Researcher: The binder covers a mostly helical, largely hydrophobic surface on the metal binding and dimerisation domain of an iron dependent repressor protein from an Acidobacteriota bacterium.

The target sequence is MSDLRLVQIQNGEVQLTPMGSQRARDVVRRHRLAERLFKDTFSIDDSEAHTQACKFEHIISPELDQRICTFLGHPKTCPHGNPIPPGECCDGKPKG

The starting design, an 86-residue minibinder, is SLEEYKKMKKVLRVVIKVVEGDMTDKEILKEVKKEMPGDSEEEIKAVYKIAKKLKIFAKLSPKKKEELLEILKLMLKQVEEAEKQQ

Predicted structure:
Amino acid sequence: MSDLRLVQIQNGEVQLTPMGSQRARDVVRRHRLAERLFKDTFSIDDSEAHTQACKFEHIISPELDQRICTFLGHPKTCPHGNPIPPGECCDGKPKG
Amino acid sequence: SLEEYKKMKKVLRVVIKVVEGDMTDKEILKEVKKEMPGDSEEEIKAVYKIAKKLKIFAKLSPKKKEELLEILKLMLKQVEEAEKQQ
């Protein structure tokens, strides 16, 4: 079941709860990890990697997220240079 | 959508076989056509192009190959689960 507390109304405006913000960050991370995987491993061009990553970003579990990140060496940026939000697998790991 | 999940499964199944095996280009094309019998020539060519580039990963060290296969098989399982919830 989806988490019903992803958004809230405050001062008449819709905004993300802390849980909603974390969910959005997870989706961005998974999208960018998928792009990195498709580009680096599958040699898919940038446009197609983005398209495929959109399909996977909501499917990728926390376990798969960590496995992809570890396999790729905890990348800091996607193929377009955008930052990949760090995950729990990145905590305490040498960056370089 | 359900059609997208079905296509994702087909692609992942081909990719897994290519990484597991030491396949020639001809064998890869045969496998893509086997997995995608009702799909257009354009779709078959697109998947074949991706699959050919993955031949190099059949030659990864045993440890790295296993890690990649684990990722691909988990991706397939999660697509299958998402499909069931459609």

How do they fit together?

Modeller: All the structures and binding effects here are computed, not measured. The binder's helix 4 runs along the patch, with I71 against target R67, I68 and F71, and M75 against target F38, F56 and L64. Helix 3 meets target T41, F42 and S43, while helix 1 reaches target K55, F56 and I59.

Researcher: What does Q78M do in the binder's helix 4?

Modeller: It ranks worse than the starting design. Q78 hydrogen bonds to both the side chain and backbone of target S61, and rests against target L64. Methionine still touches both and adds target I60, but loses the hydrogen bonds. The extra packing apparently cannot replace them, so Q78 stays.

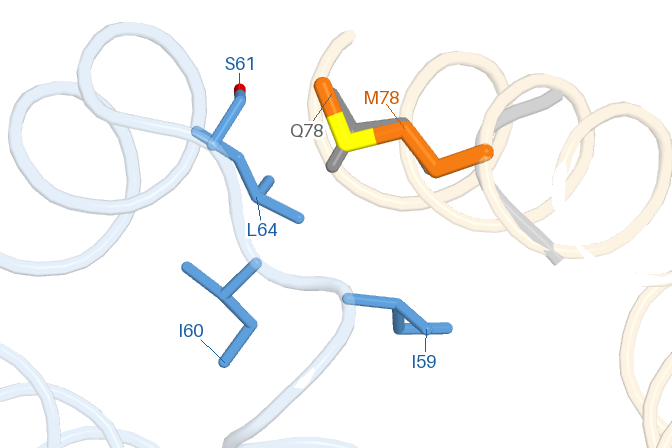
Q78M beside target I59, I60, S61 and L64, with the old side chain gray, the new one orange and target residues blue. Throughout, dashed lines are the polar contacts of just the one model drawn; the text goes by what most predictions agree on, which may be fewer bonds.

Researcher: And L54Y/L68I, in helices 3 and 4?

Modeller: This variant scores far below the starting design. Binder L54 originally lies against target F42, and binder L68 against target T41 and F71. With both replaced, the complex has no reliable predicted arrangement. A bulkier ring or a branch near the backbone might disturb the fit, but neither can be singled out.

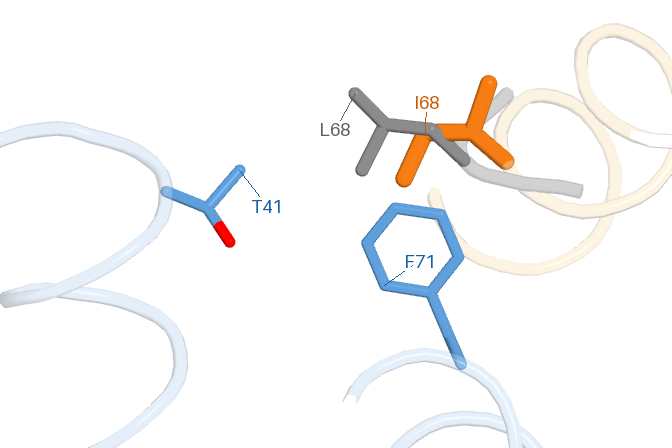
L68I with target T41 and F71.

Researcher: What about L74M, in helix 4?

Modeller: Computed binding goes up, and this becomes the working design. Leucine touches target E63 and L64. Methionine keeps both and also reaches target R67. Its longer, flexible side chain plausibly fits along the hydrocarbon part of the arginine.

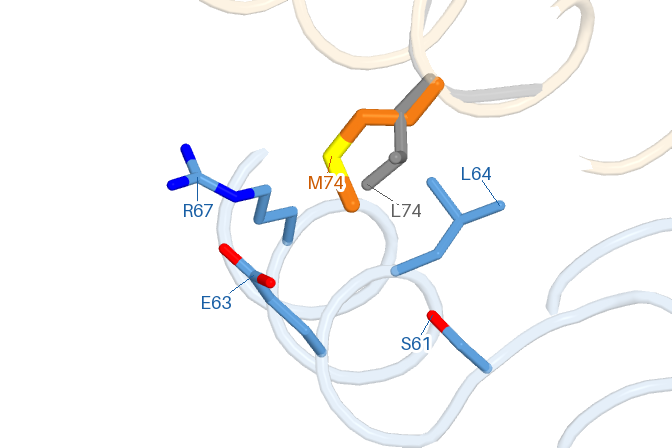
L74M among target S61, E63, L64 and R67.

Researcher: How does K53L/A82L fare on that background?

Modeller: It is a far poorer predicted binder, and both replacements are dropped. In the working design, binder K53 in helix 3 only grazes target F42 and S43, while A82 in helix 4 sits against target I59. The variant's placement is too uncertain to read contacts from. Leucine could crowd the space that alanine occupies, but either replacement might be responsible.

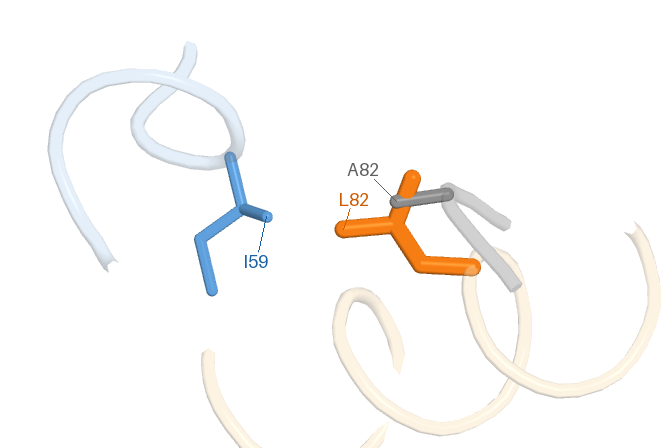
A82L next to target I59.

Researcher: What happens with K17I/T24S, in helix 1 and the following loop?

Modeller: The ranking is about the same. Neither position holds a steady contact with the target, before or after. Binder L12 picks up a contact with target F56, to no evident benefit, and the working design stays as it is.

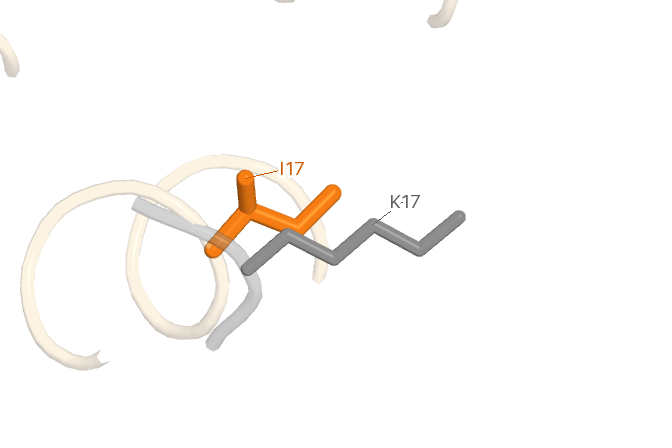
K17I, with no target residue close enough to draw.

Researcher: And K30A, in helix 2?

Modeller: Computed binding is essentially unchanged. Neither lysine nor alanine settles against the target, which probably explains why losing the charge matters so little. K30 is retained.

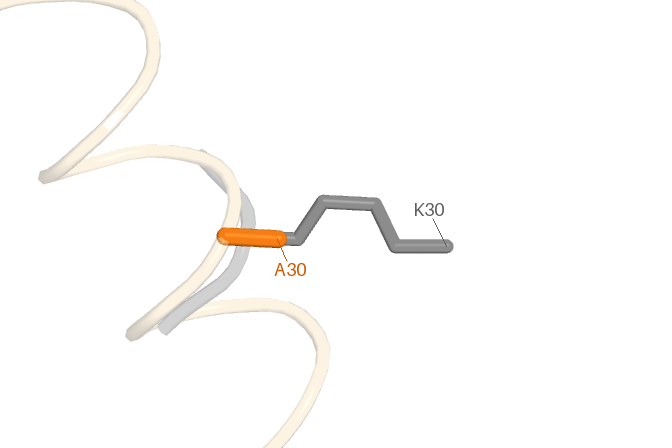
K30A, with no target residue near enough to show.

Researcher: What does K53A do?

Modeller: It scores above the working design and is carried forward. Alanine only brushes target T41, F42 and S43, so it offers little more direct contact than lysine. Its neighbours gain, though: binder I50 now meets target F42, and binder L54 adds target T41. A small side chain, well suited to a helix, may let helix 3 settle more snugly.

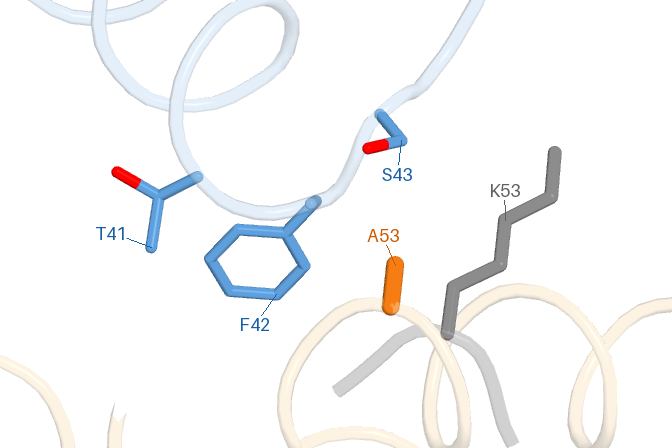
K53A alongside target T41, F42 and S43.

Researcher: What about E4D, in helix 1?

Modeller: It ranks about level with the working design. Both acids lie against target K55 and form a salt bridge with it, so the shorter one seems to do the same job. E4 remains.

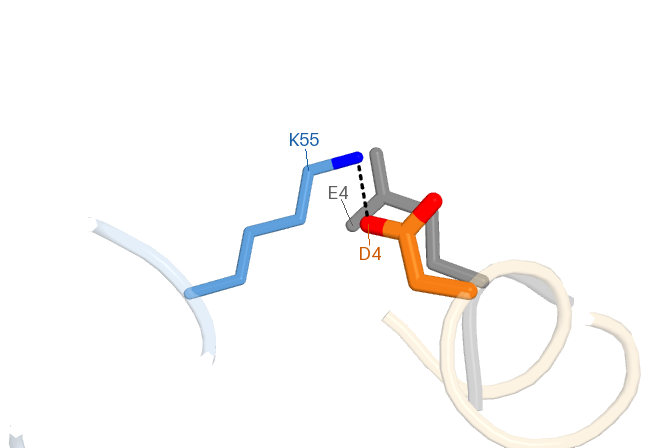
E4D with target K55.

Researcher: How about S61H/E70T, in a binder loop and helix 4?

Modeller: This variant is predicted to bind more tightly and becomes the working design. Binder position 61 has no lasting target contact as serine or histidine. At position 70, glutamate's salt bridge to target R67 gives way to threonine packing against it, and binder E67 takes up the salt bridge. Binder F57 also gains target F71, while binder L68 loses target T41. The rearrangement may explain the gain, but neither replacement can be credited alone.

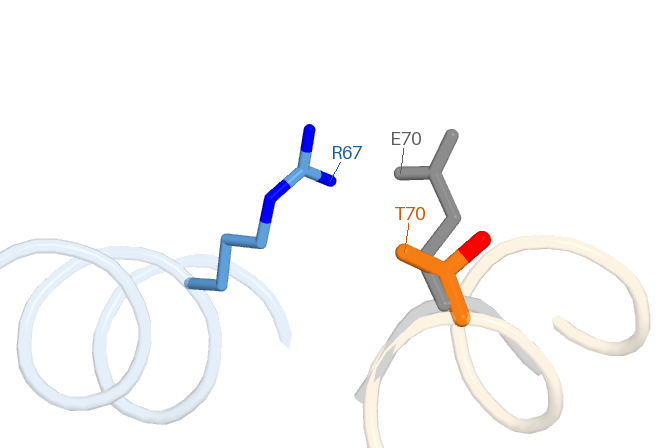
E70T beside target R67.

Researcher: What comes of L54V/M74Y?

Modeller: Computed binding goes down, so L54 and M74 stay. Valine keeps target F42 but no longer reaches target T41. Tyrosine retains methionine's contacts and adds a hydrogen bond to target E63. Elsewhere, binder A53 gains packing with target F42, but binder I71 loses target L64, E4 loses its salt bridge, and K64 loses a hydrogen bond to the backbone of target F71. The shorter valine, the bulkier tyrosine or both could be loosening the fit.

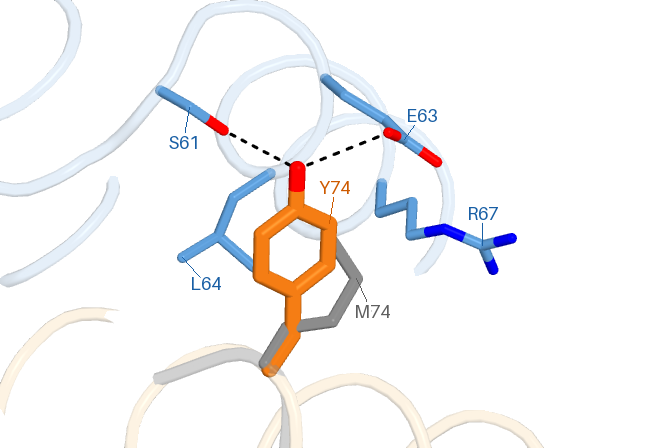
M74Y among target S61, E63, L64 and R67.

Researcher: And E67P, in helix 4?

Modeller: It scores about the same and is not adopted. Proline keeps glutamate's contact with target F71 but cannot form the salt bridge to target R67. Binder E4's packing on target K55 and binder K64's hydrogen bond also go. Proline often disrupts helices, but may be tolerated this near the start of one, and the salt bridge looks dispensable.

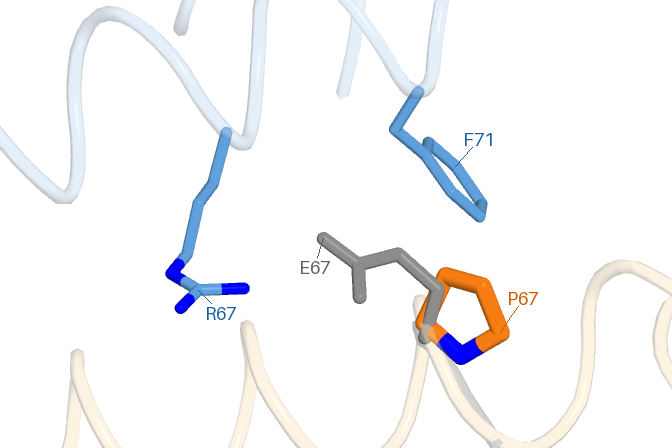
E67P with target R67 and F71.

Researcher: What does K64W do, in the same helix?

Modeller: Predicted binding hardly moves. Lysine lies against target F71 and hydrogen bonds to its backbone, whereas tryptophan keeps only the packing. Either the bond contributes little or the large ring makes up for it. The working design keeps K64.

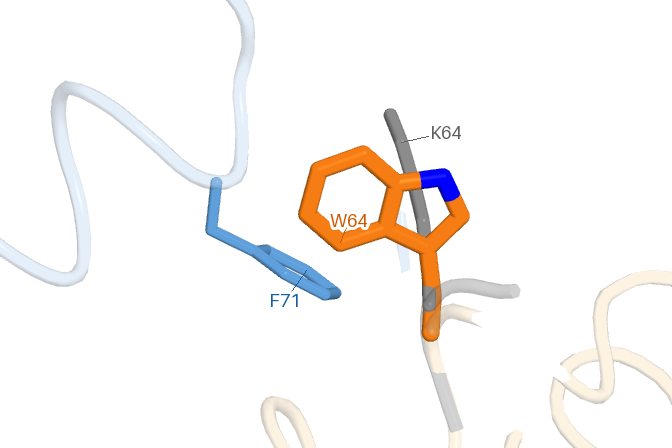
K64W next to target F71.

Researcher: What about E4D/M74I?

Modeller: The pair ranks alongside the working design and is not carried forward. Aspartate again preserves the contacts with target K55. Isoleucine touches target L64 and R67 but gives up target E63, and binder I71 loses target L64. Methionine and isoleucine both reach R67, unlike the original leucine, which hints that this contact matters more than the one with E63.

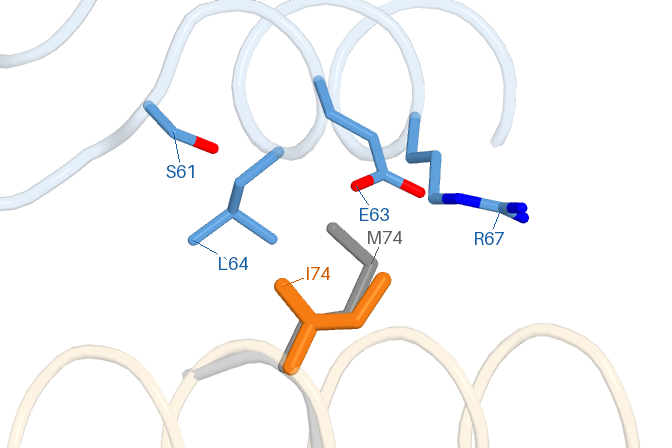
M74I among target S61, E63, L64 and R67.

Researcher: How does L72R fare, in helix 4?

Modeller: It is predicted to bind far more weakly, so L72 stays. Leucine rests against target F42. Arginine touches target F38 as well as F42 and hydrogen bonds to target T41, but it brings a charge into a hydrophobic area, where shedding water is likely to be costly. Binder I50 also loses target I44, and the E4 salt bridge and K64 hydrogen bond disappear.

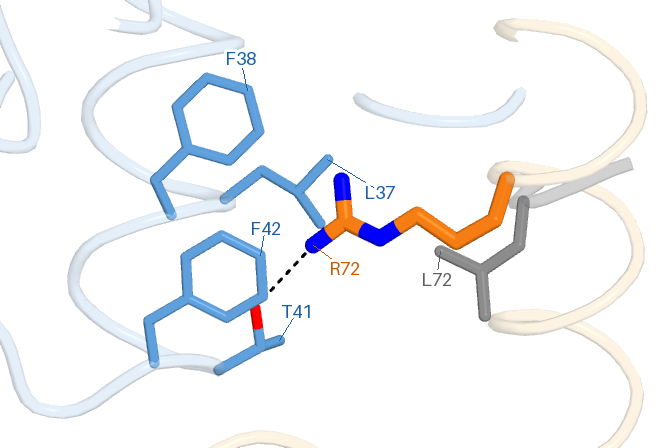
L72R near target L37, F38, T41 and F42.

Researcher: And E67D?

Modeller: Computed binding holds about steady, and E67 is retained. The shorter aspartate still touches target F71 but loses the salt bridge to target R67. As with proline, that bridge seems to count for little.

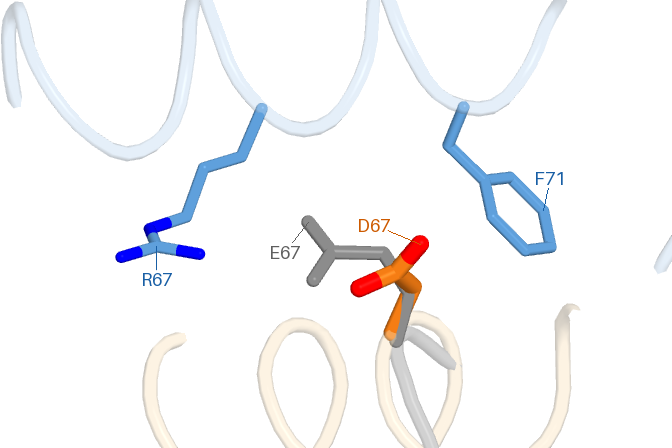
E67D with target R67 and F71.

Researcher: What happens with Y5H, in helix 1?

Modeller: It scores much like the working design, which keeps Y5. Tyrosine now only skims target I59, and histidine does the same, so there is probably little to lose. The salt bridge from binder E4 to target K55 vanishes at no apparent cost.

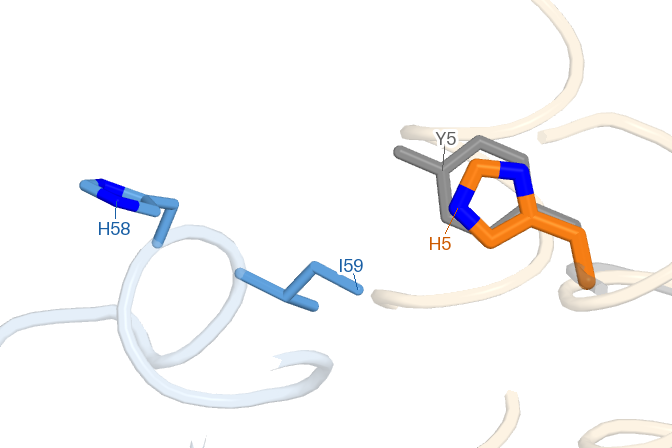
Y5H beside target H58 and I59.

Researcher: Which design is best overall?

Modeller: The one carrying K53A/S61H/E70T/L74M. It ranks far better than the start, and its interface is predicted with confidence.

Its sequence is SLEEYKKMKKVLRVVIKVVEGDMTDKEILKEVKKEMPGDSEEEIKAVYKIAKALKIFAKLHPKKKEELLTILKMMLKQVEEAEKQQ

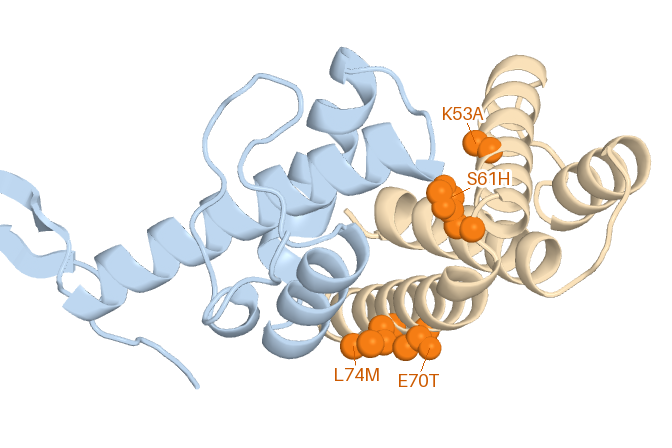
The whole final complex, with the target pale blue, the binder pale orange and side chains that differ from the start as orange spheres.

Researcher: So what does this target want from a binder?

Modeller: The predictions favor a hydrophobic face against target F38, F42, F56, L64 and F71. Binder L68, I71, L72, M75 and V79 supply it from helix 4, supported by I50, L54 and F57 in helix 3 and M8 in helix 1. Many of these are never varied, so their role is inferred from contacts.

Around that face, the predictions favor glutamine at binder position 78 to hydrogen bond with target S61, a small alanine at 53, and methionine or apparently isoleucine at 74 to reach target L64 and R67. Binder H61 and T70 are supported only as a pair. The salt bridges from binder E4 and E67 look optional, and binder positions 5 and 64 tolerate the replacements tried.

The clearest things to avoid are a positive charge at binder position 72 and loss of the hydrogen bonds at 78. L54Y/L68I, K53L/A82L and L54V/M74Y are also disfavored, though only as pairs. Added contacts are not enough for tighter predicted binding: the side chain's chemistry has to suit its surroundings.